Side-chain replacements in a minibinder against ribosomal protein bS16

The target is bS16, a protein of the small ribosomal subunit, from Rickettsiales. The site is a largely helical surface with adjoining loops, where hydrophobic side chains are bordered by several arginines and lysines. All structures and effects on binding described here are computational predictions, not measurements.

Target sequence: MSVKIRLARVGRKKKPQYQIVVSDSRSPRDGSFIEKIGFYAPLLPKENENRFQYDFDKLLKWFNTGAIPTDPIIRLLSKDLNKEKLPQIIRSRFKM

Starting design, an 83-residue minibinder: SEIEENAEIIKRVSKVLEKIWEEVLEEDDEEAIWMFLRFIAKIEVAKKEMKRNPKNSKGARKEARKAIKALKKMVRRARRRNQ

In silico complex, binder last:
Amino acid sequence: MSVKIRLARVGRKKKPQYQIVVSDSRSPRDGSFIEKIGFYAPLLPKENENRFQYDFDKLLKWFNTGAIPTDPIIRLLSKDLNKEKLPQIIRSRFKM
Amino acid sequence: SEIEENAEIIKRVSKVLEKIWEEVLEEDDEEAIWMFLRFIAKIEVAKKEMKRNPKNSKGARKEARKAIKALKKMVRRARRRNQ
């Protein structure tokens, strides 16, 4: 079974908002998904912390099962995880 | 004891991951970043195994060491591709 992490459009016309979802890659694009793990509201200002949020634990769980993020997800994660944020997460989770 | 060895490998893993992340940031490679998260996920599984079976966790420690070695190799290859 092939699993993807992707953006799923929600909201109405002219108001793009997305859920970040895990879905079977064989499922229809706008069909059901296995689990919602986050949210992305691109119209919010970049400094707004609610613009891009995701459950890091769920993200890691699905990565471990072999889930493949789509290109938009890769770009969002790369911008979110920076020199300061990811090391803090590592220290927190693998506490010395 | 097994419990002490689990604590030592977790501490060592944290230090190695932070060092590798600094190398990944130098490469500015989006693929390397999410692959790094994949290796973190594998190490989290090993950590959970150590918590679930603290007195029988030699396999989980071995998997953590293997994941770290594989991650180091992946980062070296990514650096050569971007040169």
């Amino acid at each position: 079974m092939s699993v993807k992490i992707r953006l799923a459009r929600v909201g109405r016309k002219k108001k793009p908002q997305y859920q970040i979802v895990v879905s079977d890659s064989r499922s229809p694009r706008d069909g059901s998904f296995i689990e919602k793990i986050g949210f992305y509201a691109p119209l919010l200002p970049k400094e707004n912390e609610n613009r891009f949020q995701y459950d890091f634990d769920k993200l890691l769980k699905w990565f471990n099962t072999g889930a493949i993020p789509t290109d938009p997800i890769i770009r969002l994660l790369s911008k979110d995880l920076n020199k300061e944020k990811l090391p803090q997460i590592i220290r927190s989770r693998f506490k010395m | 004891s097994e419990i002490e060895e689990n604590a030592e490998i977790i501490k060592r893993v944290s230090k190695v991951l932070e060092k590798i992340w600094e190398e990944v940031l130098e490469e500015d490679d989006e693929e390397a970043i999410w692959m790094f998260l994949r290796f973190i996920a594998k190490i989290e599984v090993a950590k959970k195994e150590m918590k679930r079976n603290p007195k029988n966790s030699k396999g989980a420690r071995k998997e953590a060491r293997k994941a770290i070695k594989a991650l180091k190799k992946m980062v070296r290859r990514a650096r050569r591709r971007n040169q």

The binder initially meets the target with two helices. Helix 1 lies against target residues from N82 to F94, and helix 2 spans a surface that includes target L60, F63, I74, L81 and I90. Below, target residues are identified as such, and all others belong to the binder. Each round modifies the baseline, meaning the best design so far, and is compared with it.

In round 1, A41→L is predicted to lower affinity sharply. A41, in helix 2, rests against target L60 and N64, whereas the leucine variant cannot be placed reliably on the target. The space that accepts a methyl group may be too shallow for leucine. The starting design remains the baseline.

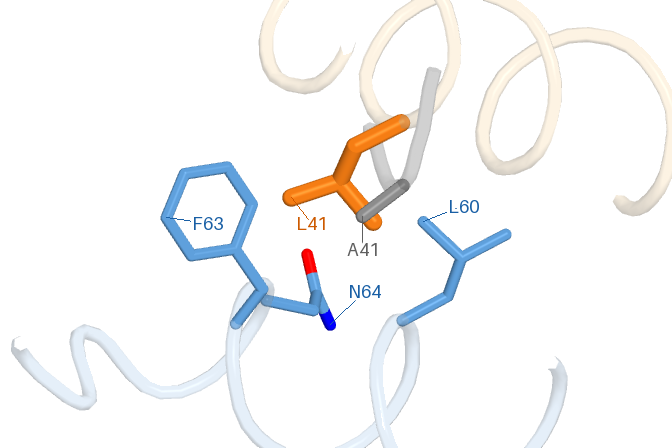
A41→L beside target L60, F63 and N64, with the old side chain in gray, the new one in orange and target residues in blue. The close-ups each come from a single predicted structure, whose polar contacts are dashed; the text counts only contacts that most of the models share.

Round 2 combines K11→D with A41→V, and the binder is likely much looser than the baseline. K11, in helix 1, only grazes target M96, and the variant again has no dependable binding arrangement. Crowding by the branched valine near target L60 and N64 would agree with round 1, although the charge reversal could contribute. Neither replacement is kept.

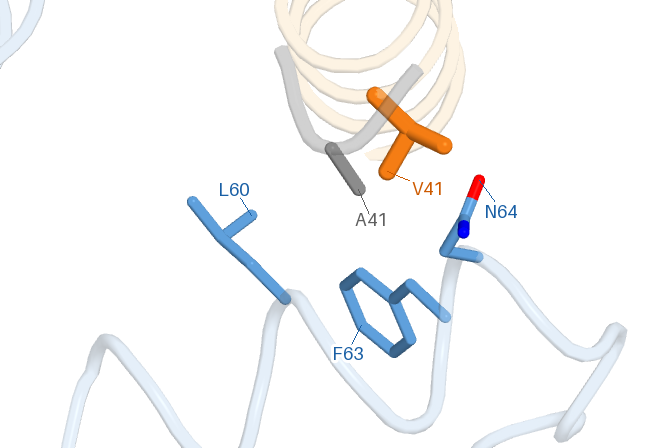
A41→V with target L60, F63 and N64.

Round 3 introduces W34→Y and E49→K, both in helix 2, and predicted affinity rises greatly. W34 lies against target P69 and I74. Tyrosine keeps those contacts, adds target F63 and I68, and forms a hydrogen bond to the backbone of target A67. Its smaller ring and terminal hydroxyl plausibly suit a hydrophobic patch edged by accessible loop backbone. Nearby, E30 gains contact with target I74 and R38 settles against target F63, while E44 loses its packing with target L60 and F94. Position 49 has no persistent contact in either form, so tyrosine is the likelier cause, though it is not tested alone. Both replacements enter the baseline.

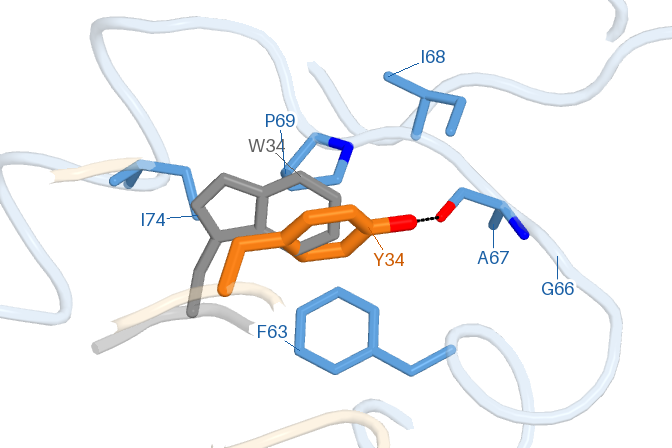
W34→Y with target F63, A67, I68, P69 and I74.

Next to this baseline, the round 4 variant, with R38→F and K42→E in helix 2, is predicted to bind far worse. R38 lies along target F63, but phenylalanine only brushes target I74, and the faint contact of K42 with target N64 disappears. The binder shifts, gaining some contacts while separating I10 from target F94 and L17 from target I90. A rigid ring may be a poor substitute for the flexible arginine chain. The pair is discarded.

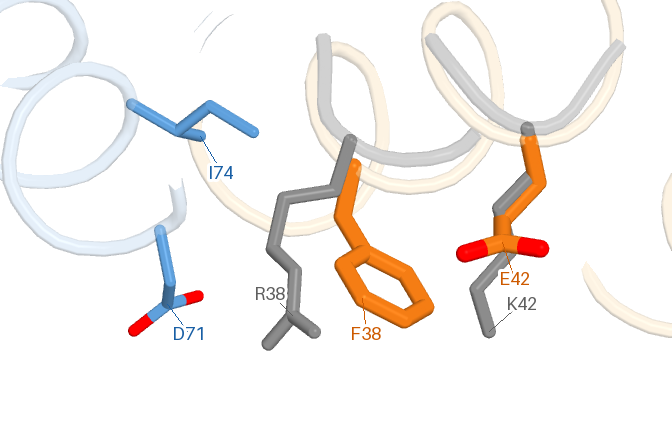
R38→F and K42→E with target D71 and I74, the old binder superposed on the new pose.

Carrying S14→V in round 5, the binder forms a weaker modelled interaction than the baseline does. This helix 1 serine lightly touches target I90, R91 and F94, and valine retains only the marginal contact with target F94. The added hydrophobic bulk finds no new packing of its own, but such small contact changes do not clearly explain the loss. Serine stays.

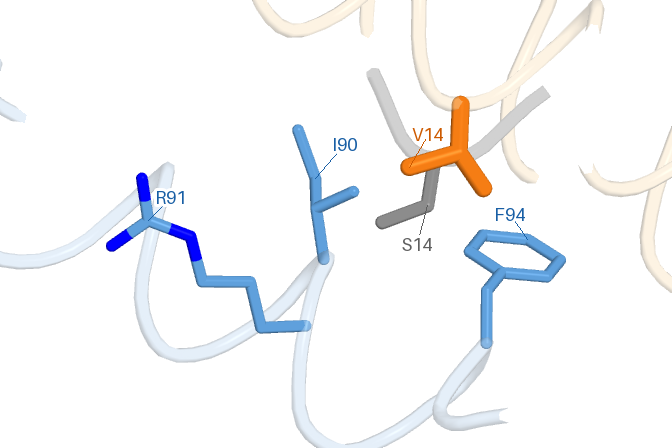
S14→V with target I90, R91 and F94.

With L25→M and K47→R in round 6, affinity is expected to fall steeply. In helix 1, methionine makes only glancing contact with target K83, against which leucine sits firmly. In helix 2, K47 hydrogen bonds to the backbone of target R93 and K95 and touches target M96. Arginine keeps the first bond and meets target F94, but loses the other contacts and puts its positive charge near target R93. Repulsion and reduced packing may both contribute, and neither replacement is retained.

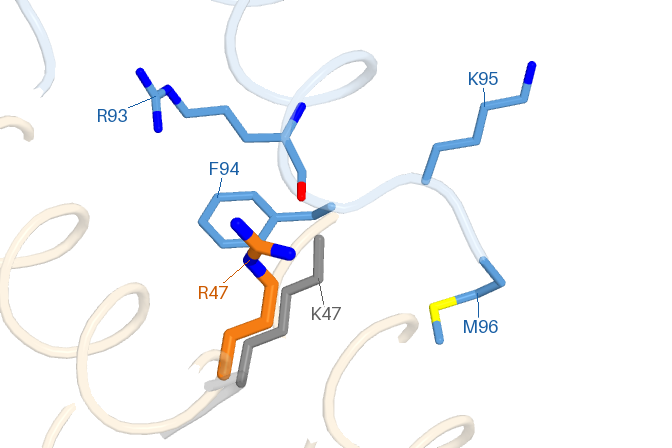
K47→R with target R93, F94, K95 and M96.

Round 7 tests A41→I, and computed affinity is far lower. The binder moves so that position 41 faces target I68, P69 and I74 instead of target L60 and N64, and I10 and L17 lose their respective contacts with target F94 and I90. Leucine, valine and isoleucine all appear in much poorer variants, suggesting that helix 2 needs a small residue here to sit close to the target. Alanine is kept.

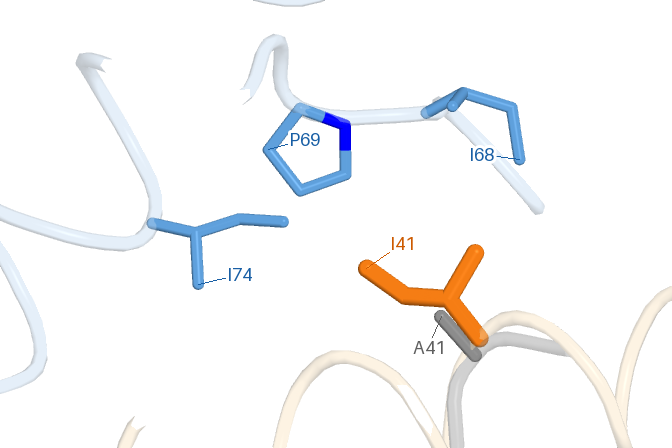
A41→I with target I68, P69 and I74, the old binder superposed on the new pose.

Compared with the baseline, the R38→W and K47→Q variant of round 8 is predicted to bind less well. Tryptophan, like phenylalanine earlier, leaves target F63 and merely skims target I74 as the binder shifts. Glutamine hydrogen bonds to target R93 but lacks the reach of lysine to target K95 and M96. Either change could account for the decline, and both are dropped.

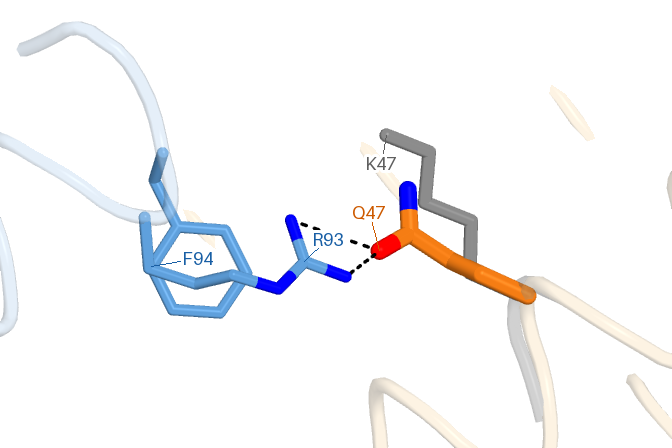
K47→Q with target R93 and F94, the old binder superposed on the new pose.

Bearing I10→L and D28→E in round 9, the binder forms a predicted interaction that roughly matches the baseline. Position 10, in helix 1, loses its contacts with target F94 and M96. Loop residue 28 exchanges a salt bridge with target R75 for packing against target K79, and R38 parts from target F63. New contacts, including W21 with target I90 and L25 with target L86, may compensate, or the lost ones may matter little. The baseline is unchanged.

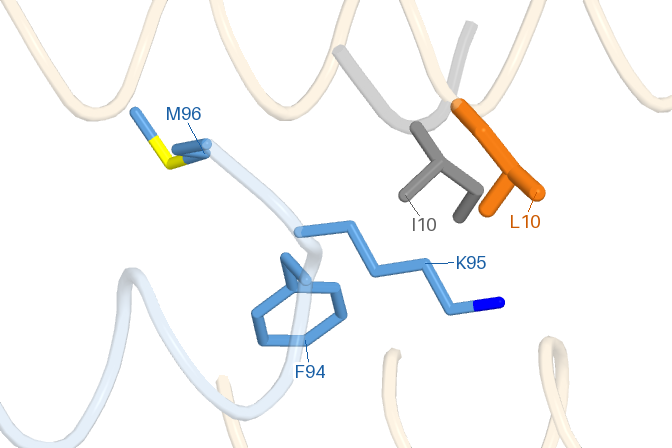
I10→L with target F94, K95 and M96.

In round 10, F36→Q and L37→A are expected to reduce affinity severely. These helix 2 neighbours cover the hydrophobic middle of the site, F36 against target L86 and I90, and L37 against target F63 and L81. With one made polar and the other shortened, no reliable complex emerges, probably because too much nonpolar packing is removed. Both original residues stay.

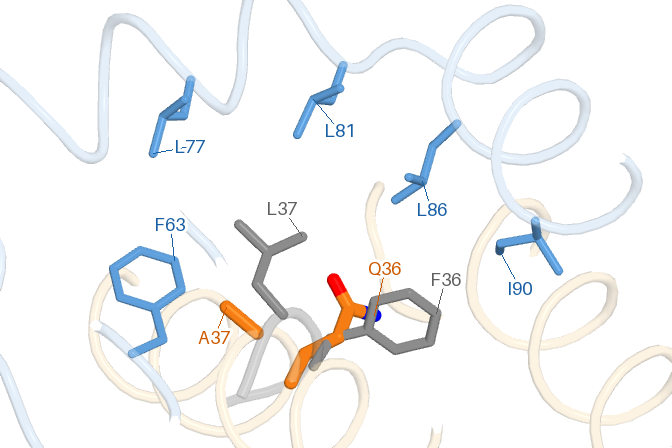
F36→Q and L37→A with target F63, L77, L81, L86 and I90, the variant superposed on the earlier pose.

Round 11 makes the single replacement L37→M, leaving a binder that is likely far looser than the baseline. Methionine still meets target F63 and L81. R38 loses target F63, but that also happens without penalty in round 9, so the contacts do not explain the size of the effect. Branched leucine may simply fit better than a flexible, linear chain, and it is retained.

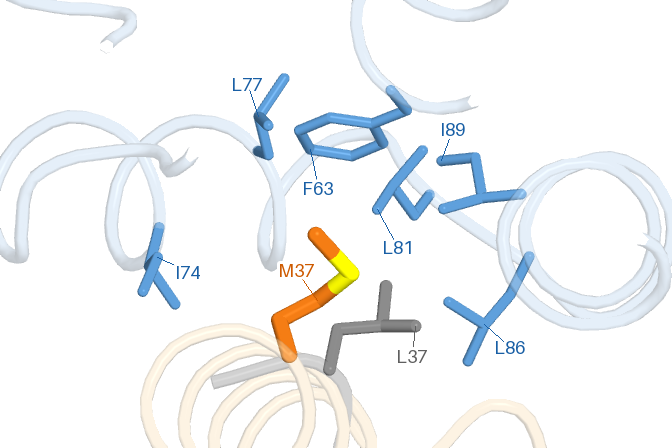
L37→M with target F63, L77, L81 and L86, the old binder superposed on the new pose.

Round 12 tests L37→I, and predicted affinity goes down, though less than with methionine. Isoleucine keeps target F63 and L81 and additionally reaches target L59 and L77. Touching more residues evidently does not guarantee a better fit, and the results at this position suggest a preference for the particular shape of leucine. The baseline keeps L37.

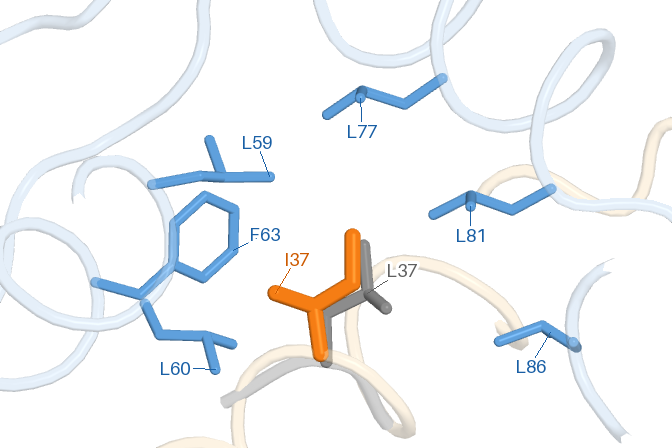
L37→I with target L59, F63, L77 and L81.

Relative to the baseline, the round 13 variant, E18→D with I33→F, binds much worse in the prediction. E18, in helix 1, lies against target P87 and forms a salt bridge with target R91. Aspartate has the same charge but is one methylene shorter and makes no lasting contact. In helix 2, phenylalanine extends the contact of position 33 from target S78 to target L81 and L86, while Y34 loses target F63. The missing salt bridge, the added bulk or both may be responsible, and the pair is rejected.

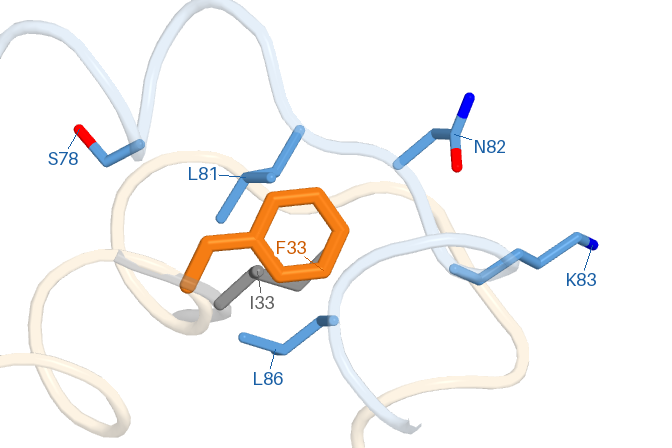
I33→F with target S78, L81 and L86, the old binder superposed on the new pose.

With E18→K and E30→Q in round 14, the modelled interaction is much weaker than that of the baseline. Lysine at position 18 loses target P87 and R91. In helix 2, glutamine preserves the packing of E30 with target I74 and R75 and removes a negative charge near target D71, but forfeits the salt bridge to target R75. Losing both charge pairs probably outweighs that relief. Both glutamates are kept.

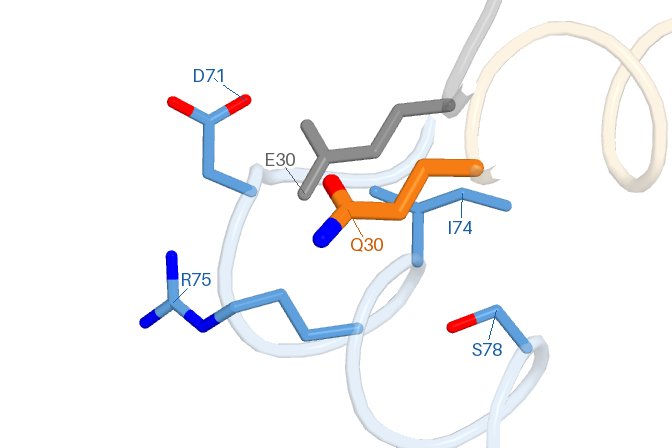
E30→Q with target D71, I74, R75 and S78.

In round 15, I43→A and E44→D are predicted to decrease affinity. Both lie in helix 2, where alanine no longer reaches target F94 as isoleucine does. Aspartate maintains the salt bridge with target R93 and also meets target I68, but in a different binding arrangement. The longer original side chains may help hold the helix in register, and they remain in place.

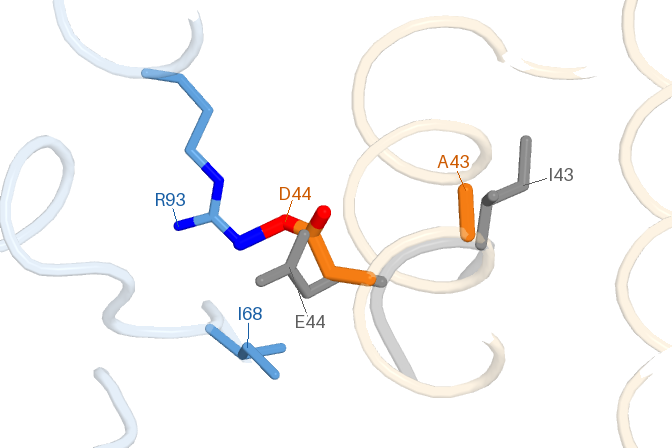
I43→A and E44→D with target I68 and R93, the old binder superposed on the new pose.

Round 16 introduces M50→P, and the binder is expected to be much looser. M50 only brushes target M96, and proline makes no sustained contact, so little is lost directly. Proline lacks the amide hydrogen needed for helical hydrogen bonding and may distort helix 2. Consistent with this, contacts rearrange well away from the replacement, with L17 leaving target I90 and I40 leaving target L60. Methionine stays.

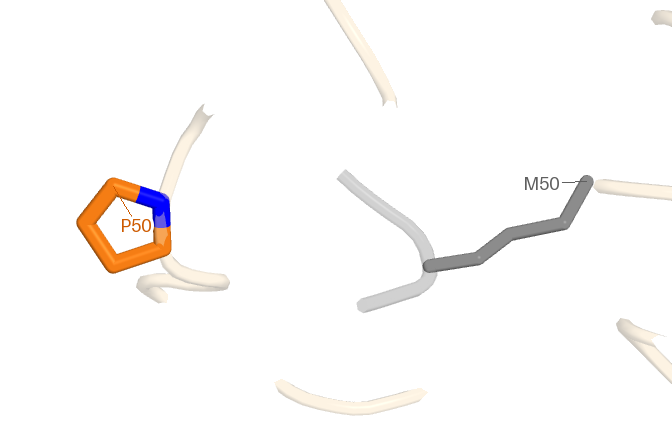
M50→P, the old binder superposed on the new pose, with no target residue near enough to be drawn.

Round 17 pairs E18→S with E30→M, and computed affinity drops. Serine does not reach target P87 or R91, while methionine keeps the packing against target I74 and R75 without a salt bridge. The same charge pairs disappear as in round 14. The milder loss might reflect the absence of a lysine near target R91, or better packing by methionine. Neither replacement is adopted.

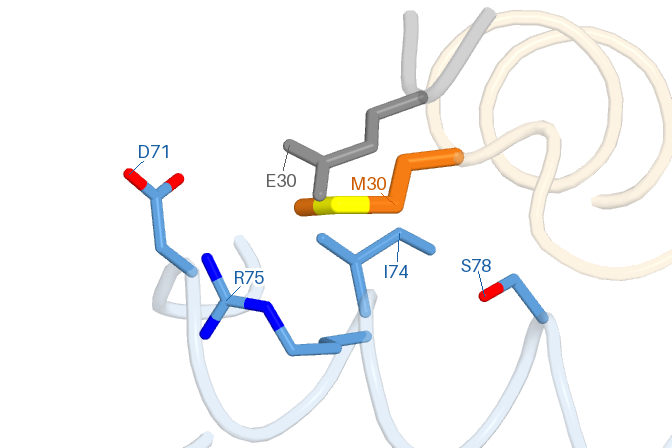
E30→M with target D71, I74, R75 and S78.

Next to the baseline, the I40→M variant of round 18 is predicted to bind better. In helix 2, I40 contacts target L60, L86, I90 and F94. Methionine keeps the latter three and exchanges target L60 for target F56, while E18 gains contact with target I90. The longer, unbranched chain appears to extend toward the aromatic ring in this hydrophobic recess. The contrast with L37→M suggests that the value of methionine depends on local shape. M40 joins the baseline.

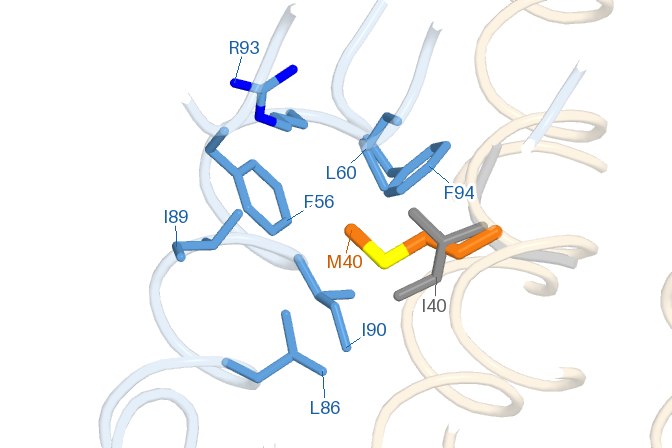
I40→M with target F56, L60, L86, I90 and F94.

Carrying K15→N and V45→A in round 19, the binder forms a weaker predicted interaction than the new baseline. Position 15, in helix 1, has no stable target contact with either residue, and position 45, in helix 2, only grazes target N64 before and after. The contacts offer no explanation, although the low helix propensity of asparagine could play a part. Both replacements are set aside.

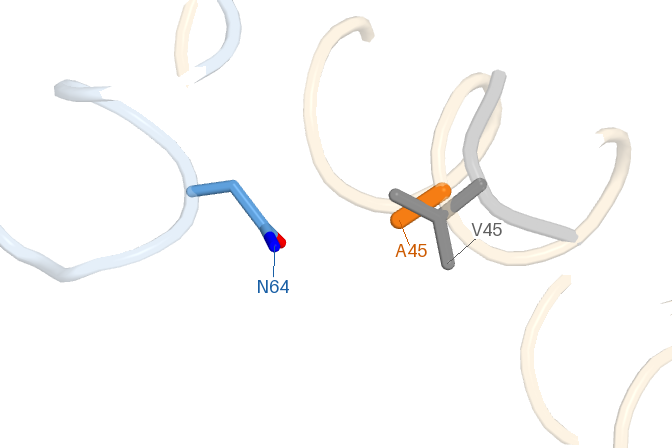
V45→A with target N64.

The best design overall is that of round 18, which carries W34→Y, I40→M and E49→K. Its interface is modelled with confidence, and it is predicted to bind far better than the starting design.

Final design: SEIEENAEIIKRVSKVLEKIWEEVLEEDDEEAIYMFLRFMAKIEVAKKKMKRNPKNSKGARKEARKAIKALKKMVRRARRRNQ

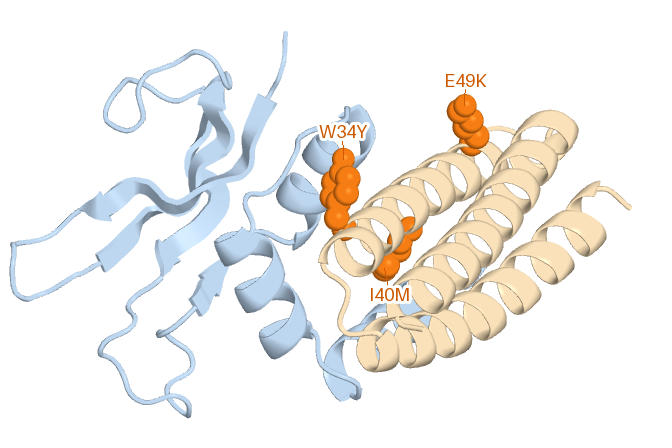
The final complex, with the target in pale blue, the binder in pale orange and side chains that differ from the start as orange spheres.

The predictions favor a closely fitted hydrophobic face on helix 2. It comprises tyrosine at position 34, bonded to the backbone of target A67; phenylalanine at 36, over target L86 and I90; leucine at 37, against target F63 and L81; methionine at 40, reaching target F56; and a small alanine at 41, beside target L60 and N64. I33 and I43 extend this face, and helix 1 adds L17 and W21, neither of which is varied. Around it, the favored designs keep long charged side chains, with E18, E30 and E44 paired to target R91, R75 and R93, respectively, and K47 bonded to the backbone near the target's C terminus, although the evidence for these comes from paired replacements. The predictions argue against added bulk at 41, methionine or isoleucine at 37, valine at 14 and proline at 50 and, less directly, against aromatic rings at 38 or shortening or neutralizing the glutamates that face the target's arginines.